# Mutating a nanobody against Enhancer of rudimentary homolog

Let's begin with a nanobody of 116 residues that has no confidently predicted position on its target, Enhancer of rudimentary homolog from Cyanidiaceae. Every structure and binding outcome we discuss is computed by a model, not measured.

Target: MTHTVLLLQTGASKNTRTYFDYESTPEMVEGVCRLYEQGVRLAQPGQTHIEYDVADLYRFVDQLPDCGVLTYDTEARMYRPHNKQWLKEQCYRHLKAKAK

Starting nanobody: QVQLQESGGGLVQAGGSLRLSCVASGRPVNGQAIVWFRQAPGKERKFVAAIMLIFTSSAESVKGRFTISRDNAKNTVHLQMNSLKPEDTAVYYCHSKSLVSGPEYWGKGTQVTVSS

Predicted structure:
């Protein structure tokens, strides 16, 4: 299991920074999907079924003023940083795996 | 512990405008879903508008007239109410729920009265 930290900035000010941590990278991607779904459900309060594709997640991630990911490497005993593009790739892989 | 304080309510003529504020203490509003509800006398509390991260939402009955926004520097959420109608008369409540697990909080409410 790769402990994974999602770092978000939701506004222009640094005081809008927050983080979420997960026991694995797949769980982190599920967390991103859940945050997006909560936001869409907020915008459509009578809707219980949410359909979206990877392009929708890309737009969500791109609308964030800043974000990044840290994954723990147990062999190196260090966290490895990843950027927004890497996160989008994980979202893509996750959604394609679920579509099968 | 989070405390929510609403302000900006009052009496206004139909077609007028009001700006409600919900000031949070204890936690940043950017880590919460902030929702405005309203309750007219003898009626159930109803959803008005919400803001969460970069998302905003409003009830169909107020779309185009009400706008929700967040001022992170002041830890405040605003509800701009334009083109007010008598049916908008209600007590307006601010509600907060953390995006992670945690308790929900309600403000005490602010009265909005729209006269014809």
């Amino acid at each position: 299991m790769t402990h994974t930290v999602l770092l978000l900035q939701t506004g222009a000010s640094k005081n809008t920074r927050t983080y979420f941590d997960y026991e694995s990278t797949p769980e982190m991607v599920e967390g991103v999907c859940r945050l997006y779904e909560q936001g869409v459900r907020l915008a459509q309060p009578g809707q219980t079924h949410i359909e979206y594709d990877v392009a929708d997640l890309y737009r969500f991630v791109d609308q964030l003023p800043d974000c990044g990911v840290l994954t723990y490497d147990t062999e190196a005993r260090m966290y490895r940083p990843h950027n927004k593009q890497w996160l989008k790739e994980q979202c893509y892989r996750h959604l394609k795996a679920k579509a099968k | 512990q989070v405390q929510l304080q609403e302000s900006g309510g009052g009496l206004v003529q139909a077609g007028g405008s009001l700006r409600l504020s919900c000031v949070a203490s204890g936690r940043p509003v950017n880590g919460q879903a902030i929702v405005w509800f309203r309750q007219a006398p003898g009626k159930e509390r109803k959803f008005v508008a919400a803001i969460m991260l970069i998302f905003t939402s409003s009830a169909e009955s107020v779309k185009g007239r009400f706008t929700i926004s967040r001022d992170n520097a002041k830890n405040t959420v605003h509800l701009q109410m334009n083109s007010l109608k008598p049916e908008d008369t209600a007590v307006y409540y601010c509600h907060s729920k953390s995006l992670v697990s945690g308790p929900e909080y309600w403000g005490k409410g602010t009265q909005v009265t729209v006269s014809s």

Numbering runs sequentially along each chain, without an antibody scheme, and residues are the binder's unless called the target's. Each candidate is built on the running best and compared with it.

## Ile54Ser + Phe55Pro + Thr56Phe

With these three CDR2 mutations, predicted binding is reduced. Serine and proline replace larger hydrophobic side chains, while position 56 gains a ring. Neither design settles on the target, so contacts cannot explain the difference. We keep the starting design.

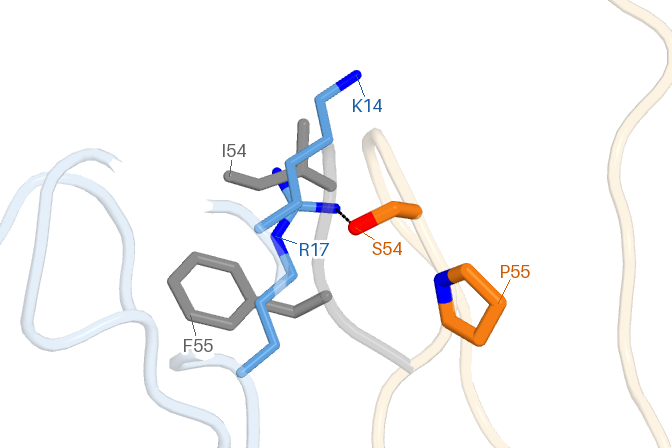
Ile54Ser and Phe55Pro near target Lys14 and Arg17, with the old binder overlaid on the new pose; old side chains are gray, new ones orange and target residues blue. Throughout, dashed lines are the polar contacts of just the one model drawn; the text counts only contacts that most of the models share.

## Ile51Leu + Phe55Trp

This CDR2 pair is predicted to boost binding greatly, and becomes the running best. A defined pose appears, with Trp55 against the target's helical residues Tyr36, Gly39 and Phe60. Glycine has no side chain, which plausibly leaves room for a broad ring beside the two aromatics. Leu51 only grazes target Leu42, so tryptophan seems the likelier contributor, though the two arrive together.

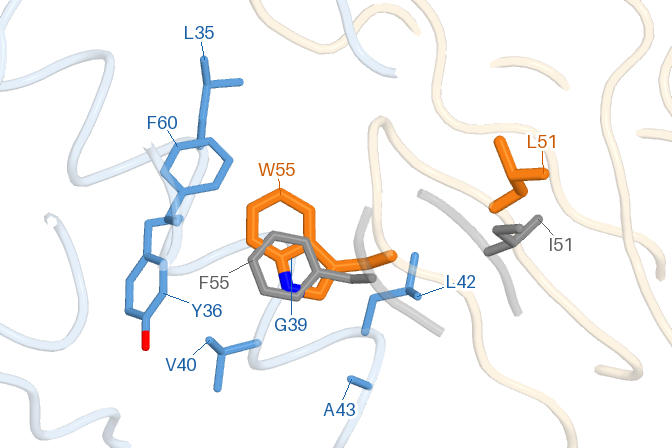
Phe55Trp and Ile51Leu, with target Tyr36, Gly39, Leu42 and Phe60.

## Gly31Lys + Val100Lys

Adding lysines to CDR1 and CDR3 improves predicted binding by a wide margin, and we carry both forward. Gly31 merely brushed target Thr18, whereas Lys31 lies against target Tyr19 and hydrogen-bonds to its backbone. Lys100 keeps valine's contact with target Phe20 and adds a hydrogen bond to the backbone of target Asp21. Lysine may suit this strand because it combines a greasy stem with a polar tip.

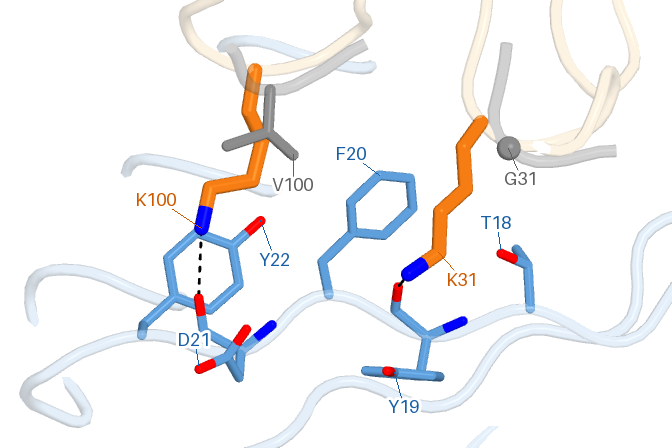
Val100Lys and Gly31Lys beside target Thr18 through Tyr22.

## Trp55Phe + Thr56Glu + Lys97Gln

Here predicted binding is essentially unchanged, so the running best stays. Phe55 reaches the same three target residues as tryptophan, suggesting that a smaller ring can serve. Glu56 gives up threonine's faint touch on target Leu42 and Ala43, while CDR3's Gln97 hydrogen-bonds to target Gln38, where lysine had no steady partner. Elsewhere, Ser57 loses its packing on target Leu42 and Met52 gains it, among shifts that bring no net benefit.

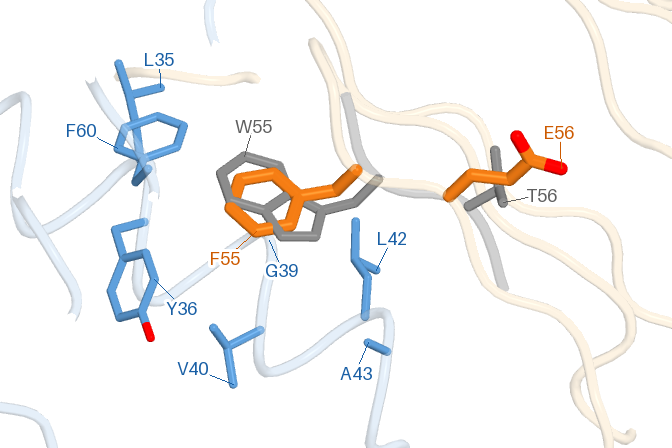
Trp55Phe and Thr56Glu, with target Tyr36, Gly39, Leu42, Ala43 and Phe60.

## Leu51Val + Trp55Met + Leu99Ile

All three replacements are hydrophobic, yet this candidate is far less likely to bind, by the model. It has no reliable pose. Methionine lacks Trp55's flat face, and isoleucine branches closer to the backbone than Leu99, which rests on target Phe20 and Leu35 from CDR3. Shape may matter as much as greasiness.

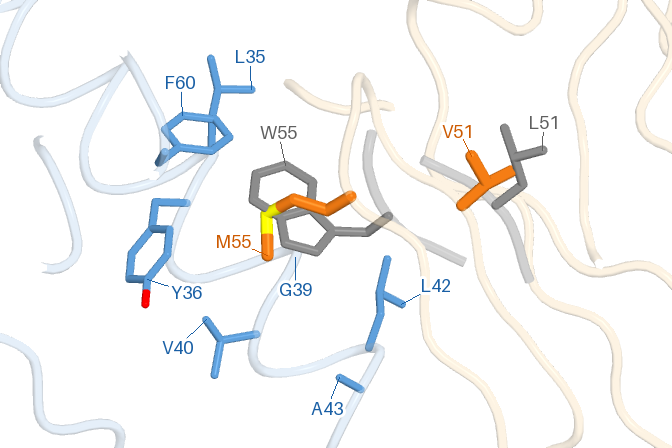
Trp55Met and Leu51Val, with target Tyr36, Gly39, Leu42 and Phe60.

## Met52Val + Leu99Ser

These two mutations sharply diminish predicted binding, and the model can no longer place the nanobody with confidence. In the running best, CDR2's Met52 stretches across target Leu35, Gln38 and Gly39. Valine is shorter, and serine offers little of Leu99's nonpolar surface, so both probably uncover target Leu35.

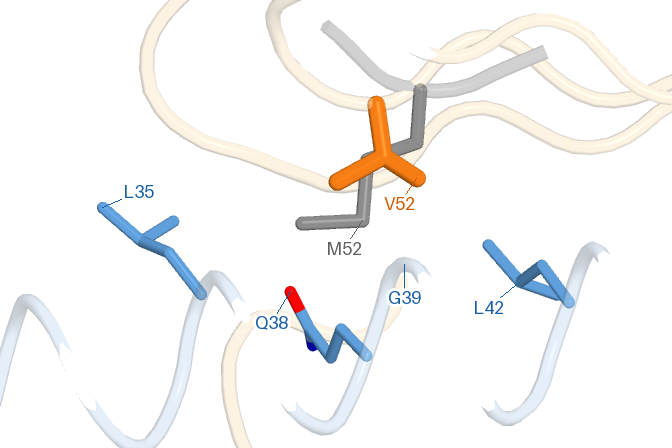
Met52Val beside target Leu35, Gln38, Gly39 and Leu42.

## Asn30Arg + Leu99Asp

This charged pair underperforms badly in silico, leaving the pose uncertain. Asn30, in CDR1, hydrogen-bonds to the backbone of target Arg17 and lies against target Thr18. Arginine there could be repelled by that target arginine, while Asp99 would bring a charge to the hydrophobic patch that leucine covers. Either could be responsible.

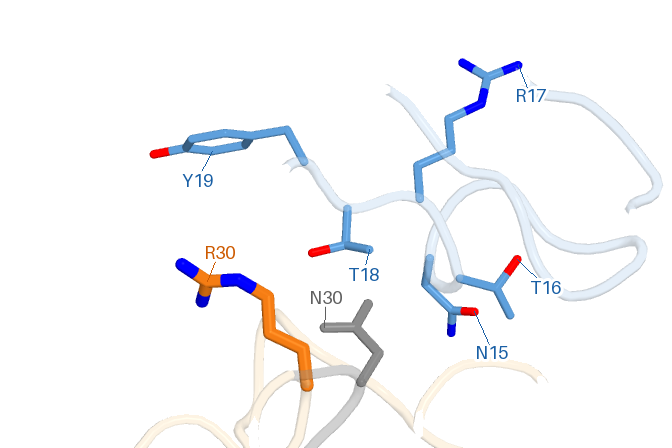
Asn30Arg near target Asn15 through Tyr19.

## Leu53Phe + Thr56Tyr + Leu99Phe

Introducing three aromatic rings leaves predicted binding much reduced, with no settled pose. CDR2's Leu53 sits against target Thr10, in a loop, and shares target Leu35 with Leu99. Two phenylalanines might crowd that spot, although we cannot exclude an effect of tyrosine at the lightly engaged position 56.

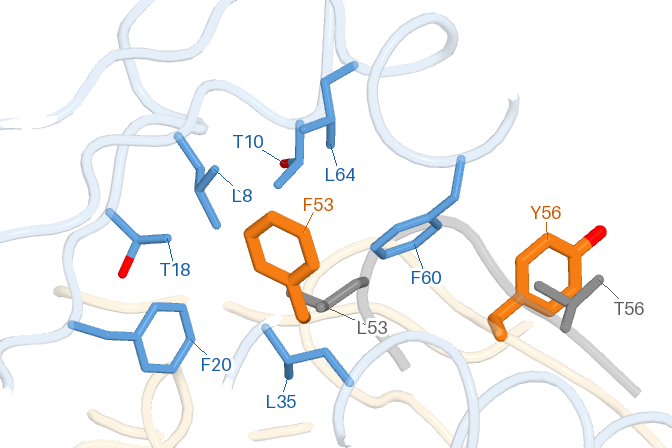
Leu53Phe and Thr56Tyr, with target Thr10, Phe20, Leu35 and Phe60.

## Leu53Asn + Ser57Arg

By the model, this CDR2 pair makes binding much less likely. No dependable pose remains. Asparagine is close to leucine in size but polar, presumably a poor partner for target Leu35. Ser57 nestles against target Leu42 and hydrogen-bonds to its backbone, an arrangement that a long arginine may struggle to reproduce.

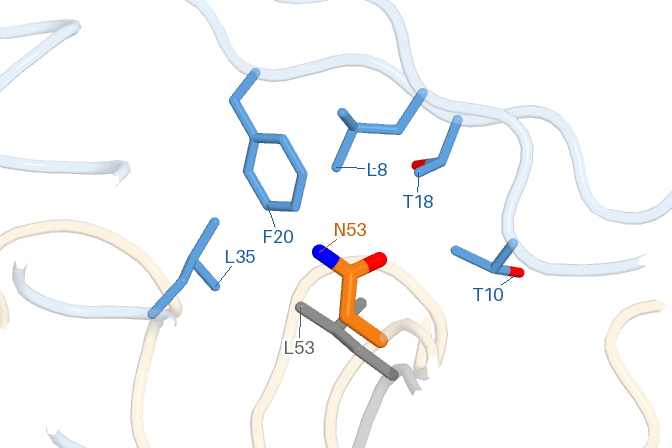
Leu53Asn beside target Thr10, Phe20 and Leu35.

## Asn30Ser + Met52Ile + Trp55Phe

This combination is predicted to diminish binding substantially. The pose survives, so we can see what thins out. Ser30 loses asparagine's backbone hydrogen bond and only skims target Arg17 and Thr18. Ile52 contacts target Gln38 and Leu42 but misses Leu35 and Gly39, and Phe55 lets go of target Tyr36. Since Phe55 was tolerated earlier, suspicion shifts toward its companions or the combination.

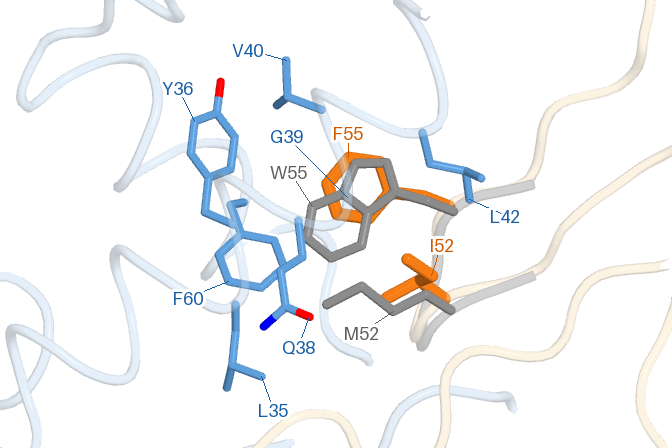
Trp55Phe and Met52Ile, with target Leu35, Tyr36, Gln38, Gly39, Leu42 and Phe60.

## Leu53Val + Ser57Thr + Lys100Arg

These substitutions look conservative, but predicted binding falls steeply and the placement becomes unreliable. Valine may not span target Thr10 and Leu35, and threonine adds a methyl group beside target Leu42. Arginine keeps the charge of Lys100 but presents a bulkier tip to the target strand. We cannot separate these possibilities.

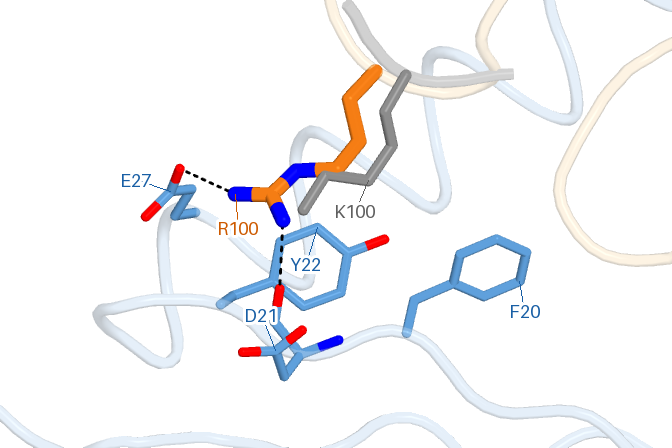
Lys100Arg near target Phe20, Asp21, Tyr22 and Glu27.

## Leu51Lys + Leu53Ile

Replacing both CDR2 leucines greatly reduces predicted binding, and again the pose is unresolved. Lysine puts a charge at a position that had only slight contact with target Leu42. Isoleucine keeps the size of Leu53 but moves its branch, possibly spoiling the fit against target Leu35.

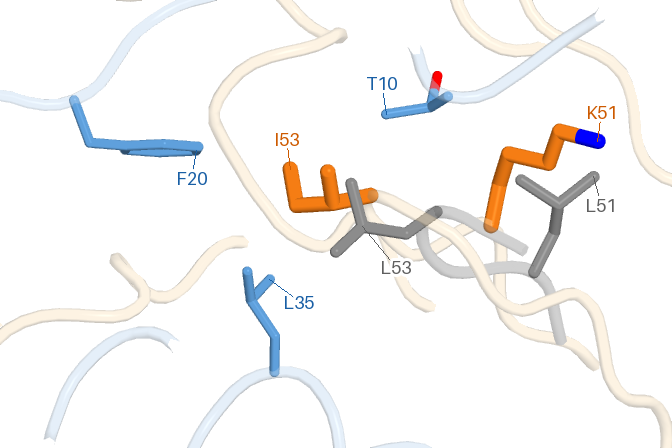
Leu53Ile and Leu51Lys, with target Thr10, Phe20 and Leu35.

## Asn30Ser + Leu51Ile + Ser98Leu

With one mutation in each CDR, this candidate outperforms the running best in silico and takes its place. Ser30 now hydrogen-bonds to target Thr18, replacing asparagine's bond to the target Arg17 backbone. Position 51 regains its original isoleucine, still just grazing target Leu42, and CDR3's Leu98, like the serine before it, has no steady target contact.

Elsewhere, Lys31 picks up target Phe20 and Ser57 picks up target Ala43, so the gain may reflect better seating overall. Ser30 has now appeared in both a poorer and a better candidate, which warns us against crediting it alone.

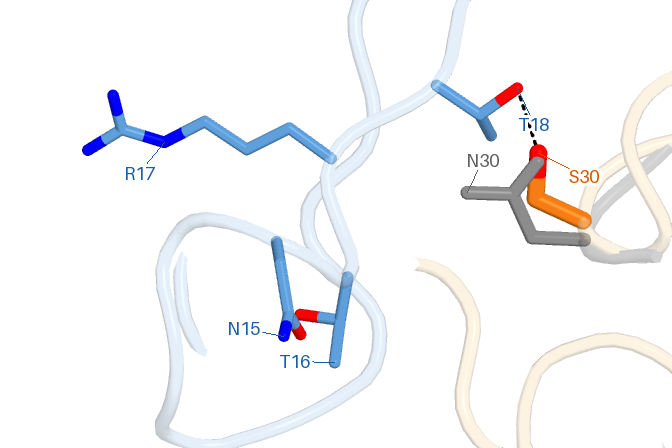
Asn30Ser beside target Asn15 through Thr18.

## Lys31Leu + Ile54Thr

Against our new running best, this pair is far less likely to bind, by the model, and lacks a convincing pose. Leucine's side chain cannot donate a hydrogen bond to the target Tyr19 backbone. Ile54 lies against target Thr10, Phe60 and Gln63, and a smaller, more polar threonine probably covers them less well.

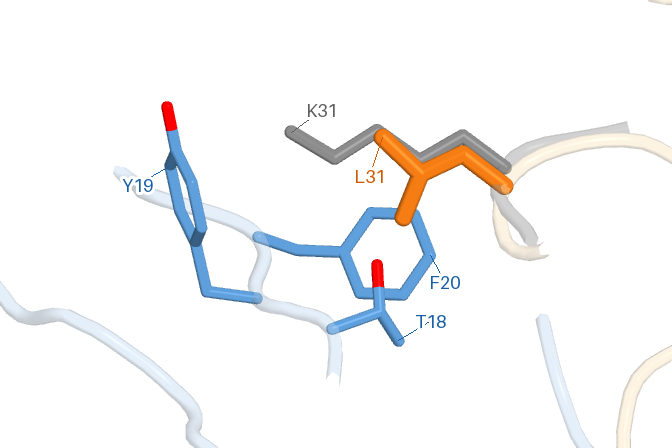
Lys31Leu, overlaid on the earlier design's pose, with target Thr18, Tyr19 and Phe20.

## Ser30Leu + Leu99Thr + Lys100Asn

These CDR1 and CDR3 mutations are predicted to diminish binding. Leu30 trades the hydrogen bond for packing on target Thr16 and Thr18, and Thr99 keeps target Leu35 but loses Phe20. In the running best, Lys100 makes a salt bridge and a backbone hydrogen bond with target Asp21 and leans on target Tyr22. Asn100 only brushes target Arg34 and Gln38.

Framework Arg70 also loses its hydrogen bond to target Thr10. Together, the changes suggest a loosened hold, especially on the strand.

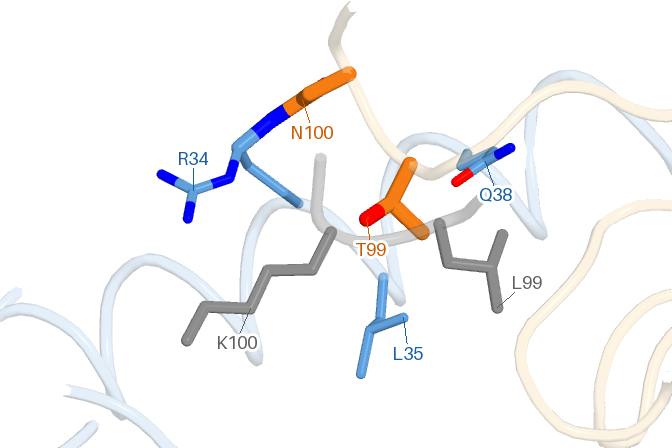
Lys100Asn and Leu99Thr near target Arg34, Leu35 and Gln38, with the old binder overlaid on the new pose.

## Ile54Tyr + Trp55Arg

This pair underperforms heavily in silico, and the model loses confidence in the pose. Both original CDR2 residues contact target Phe60. Tyrosine may be too bulky at position 54, while arginine replaces the ring over target Gly39 with a flexible, charged chain.

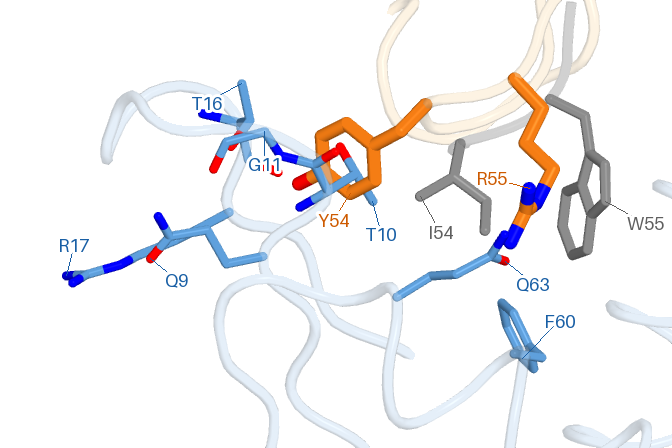
Trp55Arg and Ile54Tyr, overlaid on the earlier design's pose, with target Thr10, Arg17, Phe60 and Gln63.

## Ala50Phe + Leu99His

With these two rings, predicted binding is severely reduced and no firm pose emerges. Ala50, in CDR2, already contacts target Leu42 with just a methyl group, so phenylalanine may not fit. Histidine brings polarity to target Phe20 and Leu35, where leucine seems the better match.

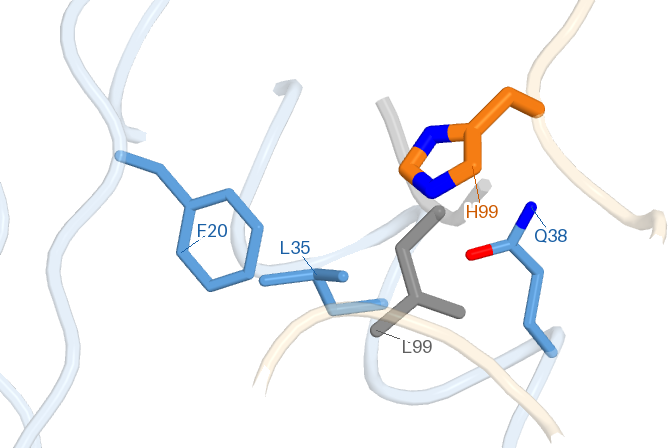
Leu99His, overlaid on the earlier design's pose, with target Phe20, Leu35 and Gln38.

## What this target wants from a binder

Our best design overall carries Asn30Ser + Gly31Lys + Phe55Trp + Ser98Leu + Val100Lys, with position 51 back at isoleucine. It has a confidently modelled interface and far better predicted binding than the start.

Final nanobody: QVQLQESGGGLVQAGGSLRLSCVASGRPVSKQAIVWFRQAPGKERKFVAAIMLIWTSSAESVKGRFTISRDNAKNTVHLQMNSLKPEDTAVYYCHSKLLKSGPEYWGKGTQVTVSS

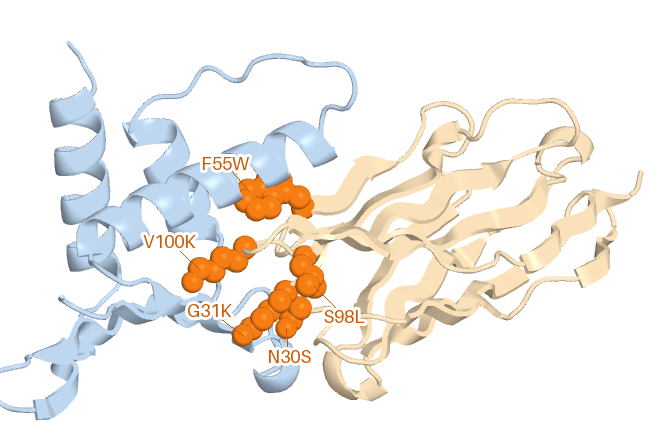
The final complex, with the target pale blue, the binder pale orange and side chains that differ from the start as orange spheres.

The predictions favor a closely fitted hydrophobic center. Met52, Leu53 and Leu99 converge on target Leu35, Ile54 meets target Phe60, and an aromatic at 55 covers target Gly39. Tryptophan is our choice there, though phenylalanine holds up in one setting. Small residues, Ala50 and Ser57, lie against target Leu42.

Along the target strand, the predictions favor hydrogen bonding: Ser30 to target Thr18, Lys31 to the target Tyr19 backbone, and Lys100 to target Asp21, whose charge it also complements. The framework joins in, with Phe47 on target Pro45, Arg70 bonded to target Thr10 and Asn72 to the target Asn15 backbone.

Because mutations always came in groups, the preference at any one position remains an inference. Still, the predictions argue against polar or charged residues in the hydrophobic center, extra bulk at 50 or 57, and losing the ring at 55 or either lysine. Above all, they favor leaving Met52, Leu53 and Leu99 alone: every candidate that replaces one, even with a close relative, is predicted to bind less well.